Nanobody variants against a Microviridae nonstructural protein

Target, a Microviridae nonstructural protein or one domain of it: MKMQVIATRDVVANVYGPPMYVIHLGQSIRGFGDECQRKEKGNVLGEHPEDFELIHLGEWDDETGKFEPLENFKQIASGANYRAVK

Starting nanobody (VHH): QVQLQESGGGLVQPGGSLRLSCAASGFTVSSYFMSWVRQAPGEGREWVSSIDGDDGETFYAKSVKGRFTIARDNVKNTLYLLMDSLKSDDTAVYYCAKEKEEGSSGPDSWGQGTQVTVSS

Folding the sequences together gives this model.
């Protein structure tokens, strides 16, 4: 089974968060958008959504134990698109 | 300069259909991950659908899967959202968004939105 490997990227600090493993990218895109809009203390995505991006890094194959990185990492969501509008 | 302009919204009855368009300039839609995001009155933004520029793979929120279709026309450089079986819960302003390449600085691009109203 192949899983997709994603991470958030803090564009201000220029670092990636810990990688996460998902079956489908769509669930991660939805979840990222929801977290960007959750206003709770300690939720950095919700405090500064414009500073974060969701990045697709590659695939994990549980039959071979290999991570296959994308040649070019791909942004699949931006926190800037989920900041409050009026 | 990157620009996105949504159009095609309007007032429809439940069960109706609309096709939203997002005309793009300053970039090629097939080179980027592109998304539709909507915002109902008084609510947060909700991801609706995306299309991967590389292979054309499509992704849908559970609330719209089977009813909406994301598509693109590379000749017209335009992203579409084909909406069928519309419900009152689909009433929202719809935005298209371009995702930038990883590692790029600066804000992402999105349009001004197009209003979809579904009322019985």
């Amino acid at each position: 089974m192949k899983m997709q490997v994603i991470a958030t990227r803090d564009v201000v600090a220029n670092v990636y968060g810990p990688p996460m493993y998902v079956i489908h990218l769509g669930q991660s895109i939805r979840g990222f958008g929801d977290e960007c809009q959750r206003k709770e203390k300690g939720n950095v995505l919700g405090e500064h959504p414009e500073d974060f991006e969701l990045i697709h890094l590659g695939e994990w194959d549980d039959e071979t134990g290999k991570f296959e990185p994308l040649e070019n990492f791909k942004q699949i969501a931006s926190g800037a698109n989920y900041r409050a509008v009026k | 300069q990157v620009q996105l302009q949504e159009s095609g919204g309007g007032l429809v009855q439940p069960g109706g259909s609309l096709r939203l368009s997002c005309a793009a300039s300053g970039f090629t839609v097939s080179s980027y991950f592109m998304s539709w995001v909507r915002q109902a009155p008084g609510e947060g933004r909700e991801w609706v659908s995306s299309i991967d520029g590389d292979d054309g793979e499509t992704f849908y929120a559970k609330s719209v899967k089977g009813r909406f279709t994301i598509a693109r026309d590379n000749v017209k450089n335009t992203l579409y959202l084909l909406m069928d079986s519309l419900k009152s819960d689909d009433t929202a302003v719809y935005y298209c968004a371009k995702e930038k390449e990883e590692g790029s600085s600066g804000p992402d691009s999105w349009g001004q939105g197009t209003q979809v109203t579904v009322s019985s």

Residues are numbered sequentially along each chain. The site combines the target's K74–S78 strand, neighboring strand residues such as E53 and I55, and helices around I29 and Y82. The binder's framework meets the helices through R45, W47 and W110, while CDR3 lies against the strands. Every structure and binding effect described here is computed, reflecting a prediction model's judgment of the interface rather than a measurement.

Each variant is made from and compared with the template, the best design so far. All mutations are in the binder.

E99→N with K100→N, both in CDR3, greatly reduces predicted binding. In the template, E99 hydrogen-bonds to target Q75 and the backbone of target S78, and K100 forms a salt bridge with target E53. Short, neutral asparagines may be unable to replace these links, but the variant cannot be placed reliably on the target.

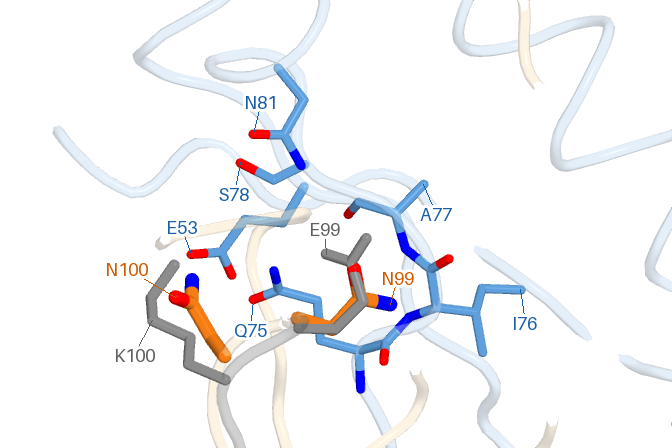
E99→N and K100→N overlaid on the template's pose near target E53, Q75 and S78, with old side chains gray, new ones orange and target residues blue. Dashes in these pictures mark polar contacts in a single prediction; a bond that most other predictions lack is treated as absent in the text.

Combining F33→H in CDR1 with K100→H gives a poorer predicted binder. F33 rests against target I29 and I76, a nonpolar patch that probably suits histidine less well, and histidine is an uncertain substitute for lysine's charge. No dependable pose emerges to confirm either explanation.

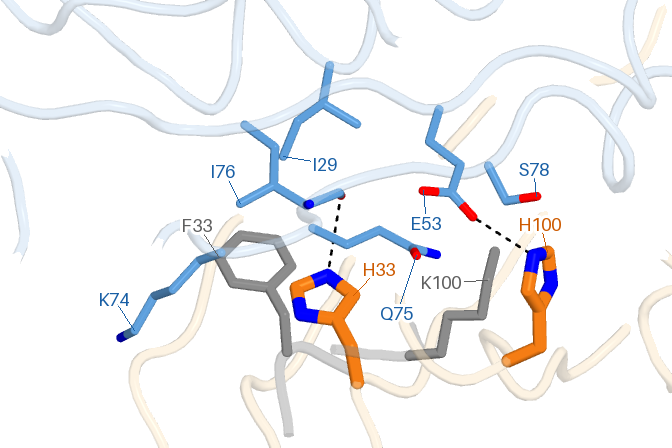
F33→H and K100→H near target I29, E53 and I76.

F33→I with S50→R in CDR2 is strongly disfavored by the calculation. F33 and S50 both lie by target I29, which the serine only grazes. Removing the ring while adding a long, charged side chain could spoil this nonpolar contact, although the new arrangement is unresolved.

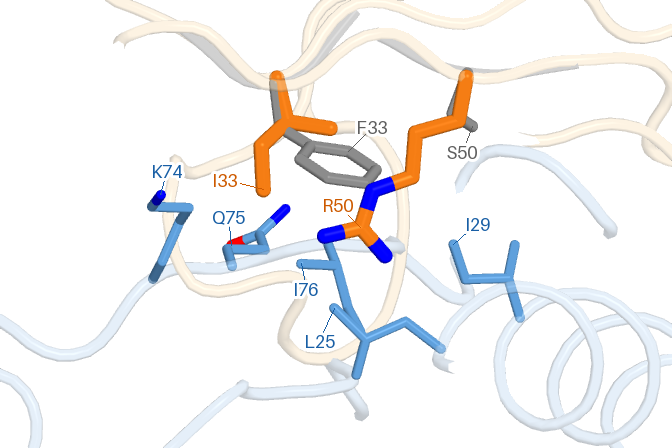
F33→I and S50→R overlaid on the template's pose near target L25, I29 and I76.

With E102→V in CDR3, predicted binding is improved. The glutamate makes a salt bridge with target R9 and a hydrogen bond to target Y16. Valine gives up both, keeps the contact with target I55 and F73, and adds K74 and Q75 on that chain. A compact hydrophobic group apparently suits this spot better than a charged one. This variant becomes the template.

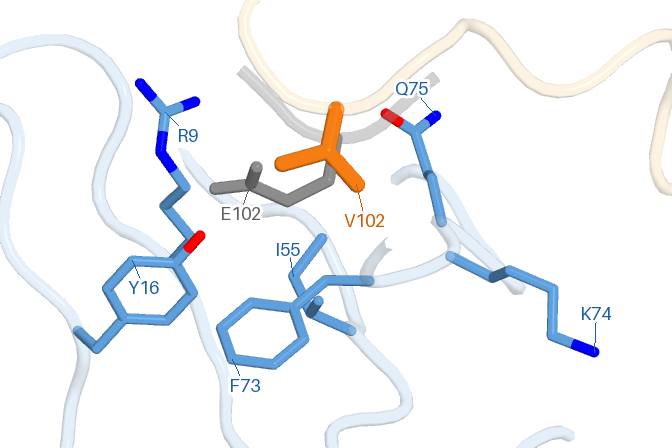
E102→V among target R9, Y16, I55 and F73.

The CDR3 pair E101→L and G103→Y makes a much poorer predicted binder. E101 has no steady partner and G103 only brushes target R9, so lost contacts do not explain the result. The loop may need glycine's flexibility, but the variant's pose is too uncertain to tell.

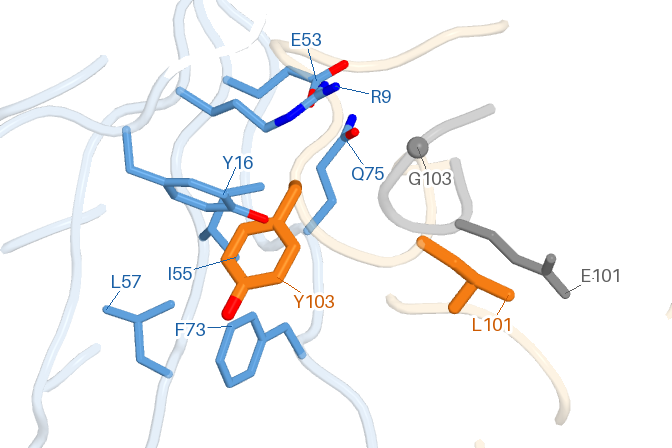
E101→L and G103→Y overlaid on the template's pose near target R9, Y16 and F73.

F59→H in CDR2 with E99→S leaves predicted binding essentially unchanged. H59 keeps target L25 but loses G26. S99 touches only target Q75 and lacks glutamate's hydrogen bonds. Elsewhere, binder V37 loses contact with target Y82, while the K100 backbone gains a hydrogen bond to target Q75 that may offset the losses. Neither mutation is carried forward.

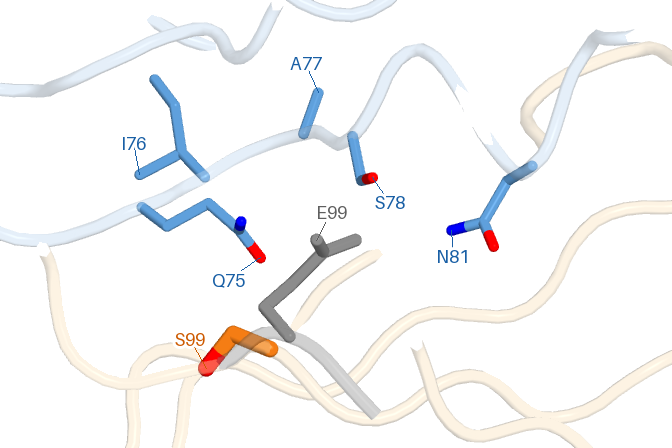
E99→S beside target Q75 through S78.

The calculation favors E99→F with E101→N. Phenylalanine trades glutamate's hydrogen bonds for a ring lying along target Q75 through S78, and N101 only skims target F73 and K74. K100 gains a backbone-to-backbone hydrogen bond with target Q75 and F59 reaches target H24, though V102 no longer leans on target K74 and Q75. The ring's fit is a plausible cause, but the two mutations are not separated. Both enter the template.

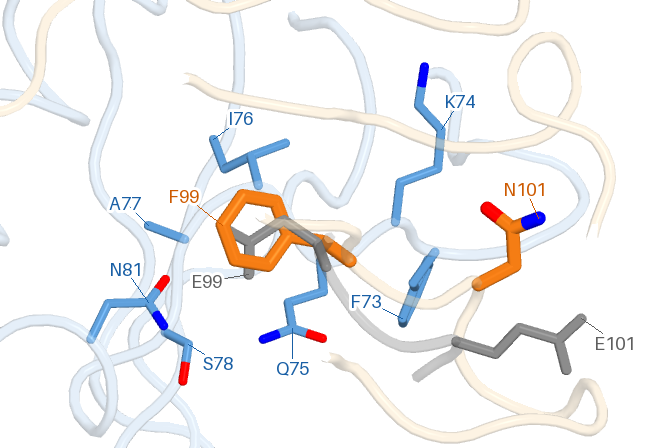
E99→F and E101→N along target F73 through S78.

Predicted binding is sharply reduced by K100→L with V102→M. K100 pairs with target E53 and hydrogen-bonds to target Q75, while V102 fits against target I55 and F73. Leucine cannot make the salt bridge, and methionine may be too long for valine's place. The variant has no trustworthy pose.

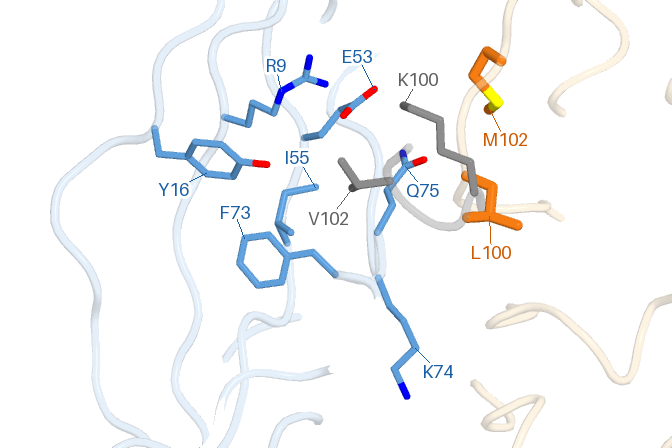
K100→L and V102→M overlaid on the template's pose near target E53, I55, F73 and Q75.

F33→M with D108→Y in CDR3 is heavily disfavored by the calculation. The pair removes the ring against target I29 and I76 and the carboxylate that hydrogen-bonds to target Q75 and S78. Either loss could matter, and the new contacts cannot be assigned.

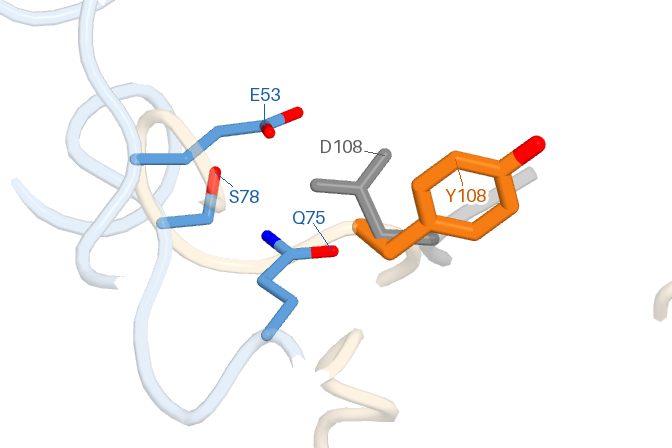
D108→Y overlaid on the template's pose near target E53, Q75 and S78.

D54→N in CDR2 yields a far poorer predicted binder. The aspartate forms a salt bridge with target K74, which asparagine hardly contacts. Because the two side chains are nearly the same size, the negative charge is probably what counts.

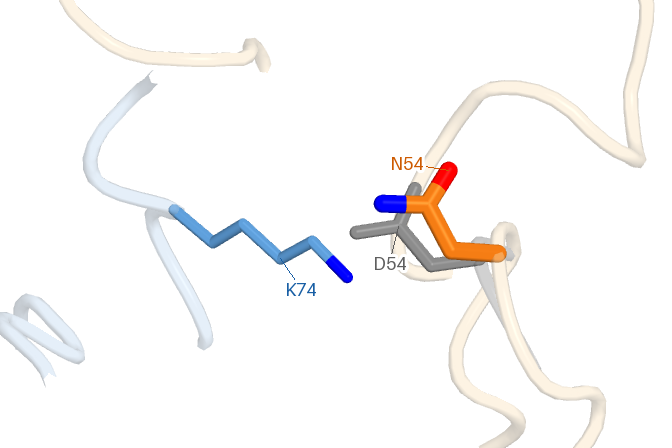
D54→N beside target K74.

K100→S greatly reduces predicted binding. Serine loses the salt bridge with target E53 and the hydrogen bonds to target Q75, which it now only grazes. Lysine's reach and charge seem to outweigh its closeness to the positive target R9, in line with the earlier paired mutations at this position.

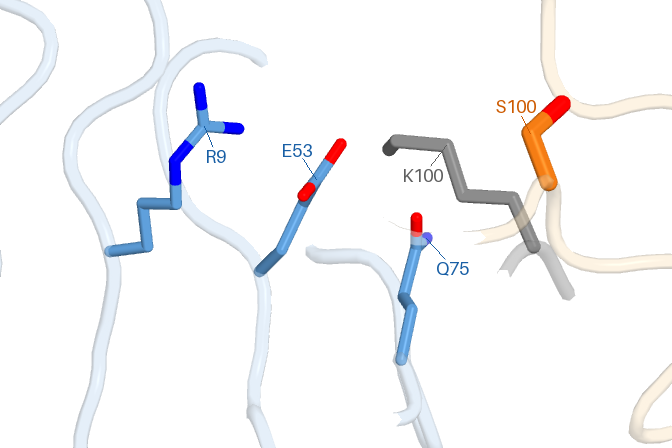
K100→S near target R9, E53 and Q75.

The calculation strongly disfavors F33→G. Glycine leaves no side chain to cover target I29 and I76, and the binder finds no well-defined position. This single mutation suggests that the ring is an anchor of the interface.

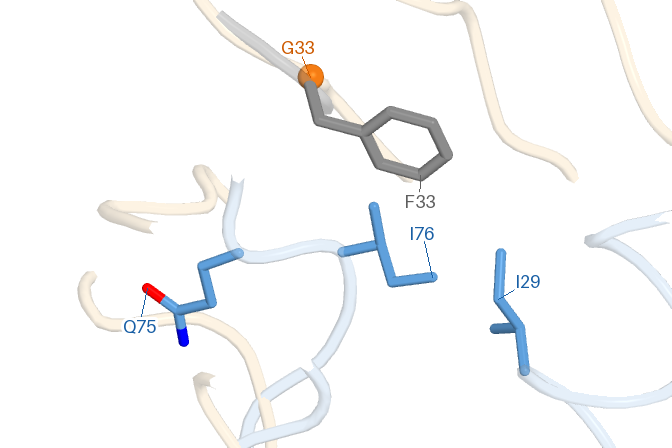
F33→G overlaid on the template's pose near target I29 and I76.

With S35→K in CDR1, predicted binding is much reduced. The serine makes only marginal contact with target I76, so there is little to lose. More likely a long, charged side chain has no room here, though no reliable pose shows this.

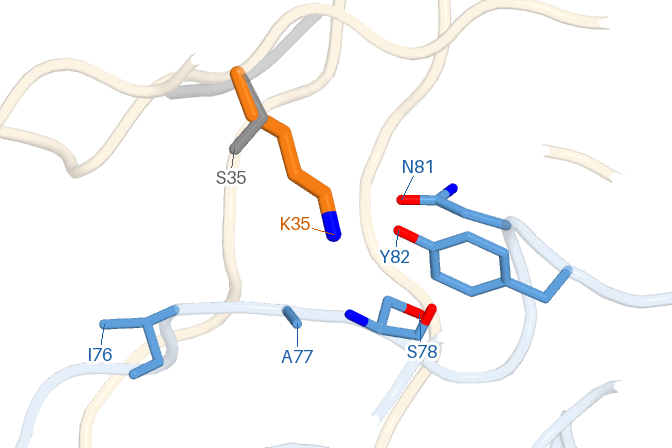
S35→K overlaid on the template's pose near target I76, A77 and Y82.

D54→H with K100→H is a much poorer predicted binder. The template's residues form salt bridges with target K74 and E53, respectively. The variant's placement is uncertain, but histidine, which is mostly neutral, would be expected to sustain neither bridge.

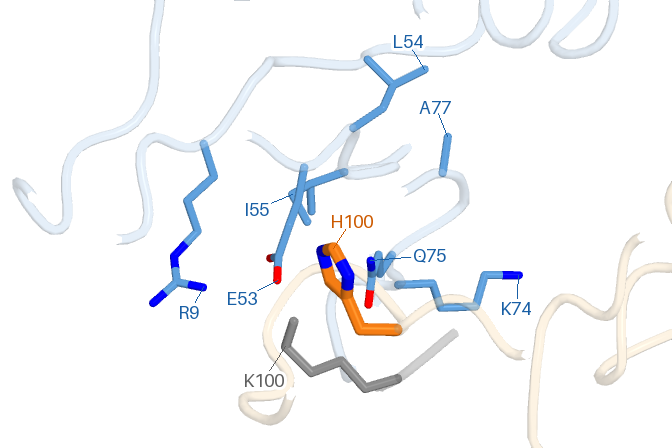
K100→H overlaid on the template's pose near target R9, E53 and Q75.

V102→G reduces predicted binding. The backbone hydrogen bond with target F73 survives, but the side-chain contact with target I55 and F73 disappears. That hydrophobic contact appears to add something beyond the backbone pairing.

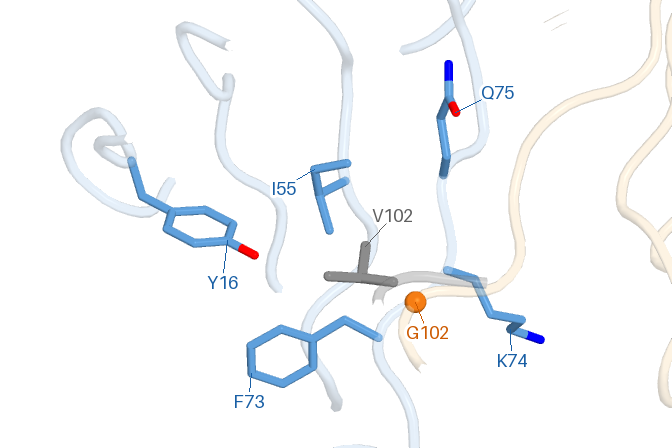
V102→G near target I55 and F73.

Together, D54→W and F99→W are strongly disfavored by the calculation. The first removes the charge facing target K74, and the second enlarges the ring along the target strand. With no credible pose, and with D54 already sensitive to mutation, tryptophan at 99 cannot be judged separately.

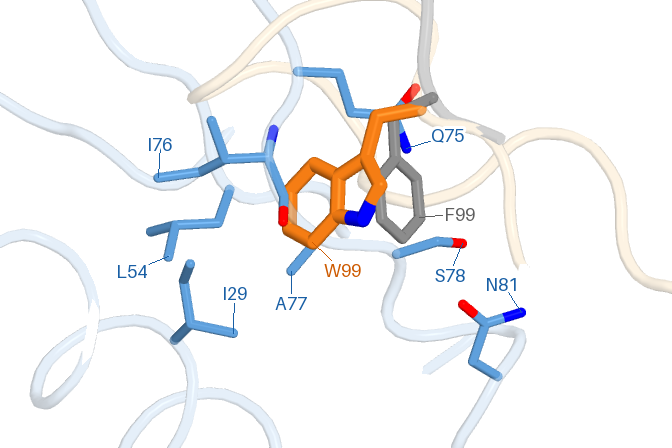
F99→W overlaid on the template's pose near target Q75 through S78.

F99→L lowers predicted binding by a large margin. Leucine still meets target Q75, I76 and A77 but misses S78, and K100 loses its backbone-to-backbone bond with target Q75. Hydrophobicity alone seems insufficient, and the flat ring may help hold CDR3 against the strand.

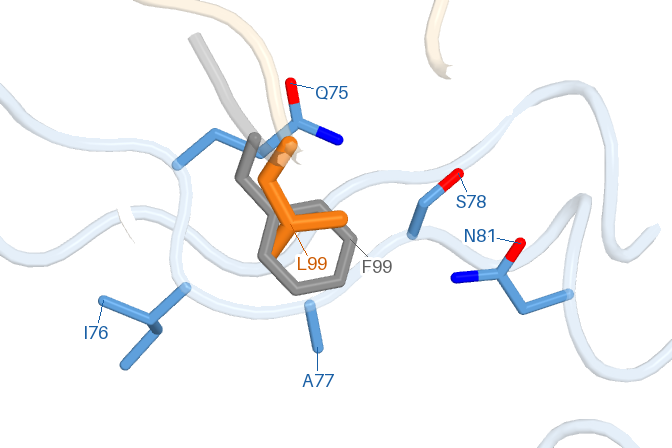
F99→L beside target Q75 through S78.

The best design overall carries E99→F, E101→N and E102→V. It is a far better predicted binder than the start, with an interface modelled at moderate confidence.

Final nanobody: QVQLQESGGGLVQPGGSLRLSCAASGFTVSSYFMSWVRQAPGEGREWVSSIDGDDGETFYAKSVKGRFTIARDNVKNTLYLLMDSLKSDDTAVYYCAKFKNVGSSGPDSWGQGTQVTVSS

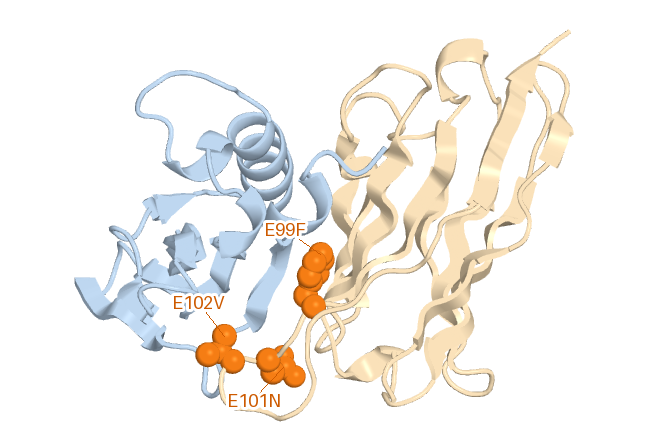
The whole final complex, with the target pale blue, the binder pale orange and side chains that differ from the start as orange spheres.

For this target, the predictions favor nonpolar contacts flanked by matched charges. On the binder, that means phenylalanine at 33 over target I29 and I76, phenylalanine at 99 along target Q75 through S78, and a compact hydrophobic residue at 102 against target I55 and F73. They also favor an acid at 54 facing target K74 and lysine at 100 facing target E53. Binder R45, W47, D52, D108 and W110 contact the target in both the starting and final models, but none is varied alone.

The predictions argue against neutralizing either charge at 54 or 100, stripping the side chain from 33 or 102, replacing the ring at 99 with leucine, or putting lysine at 35. Bulky residues at 50, 103 and 108 are also suspect, though that evidence comes only from paired mutations.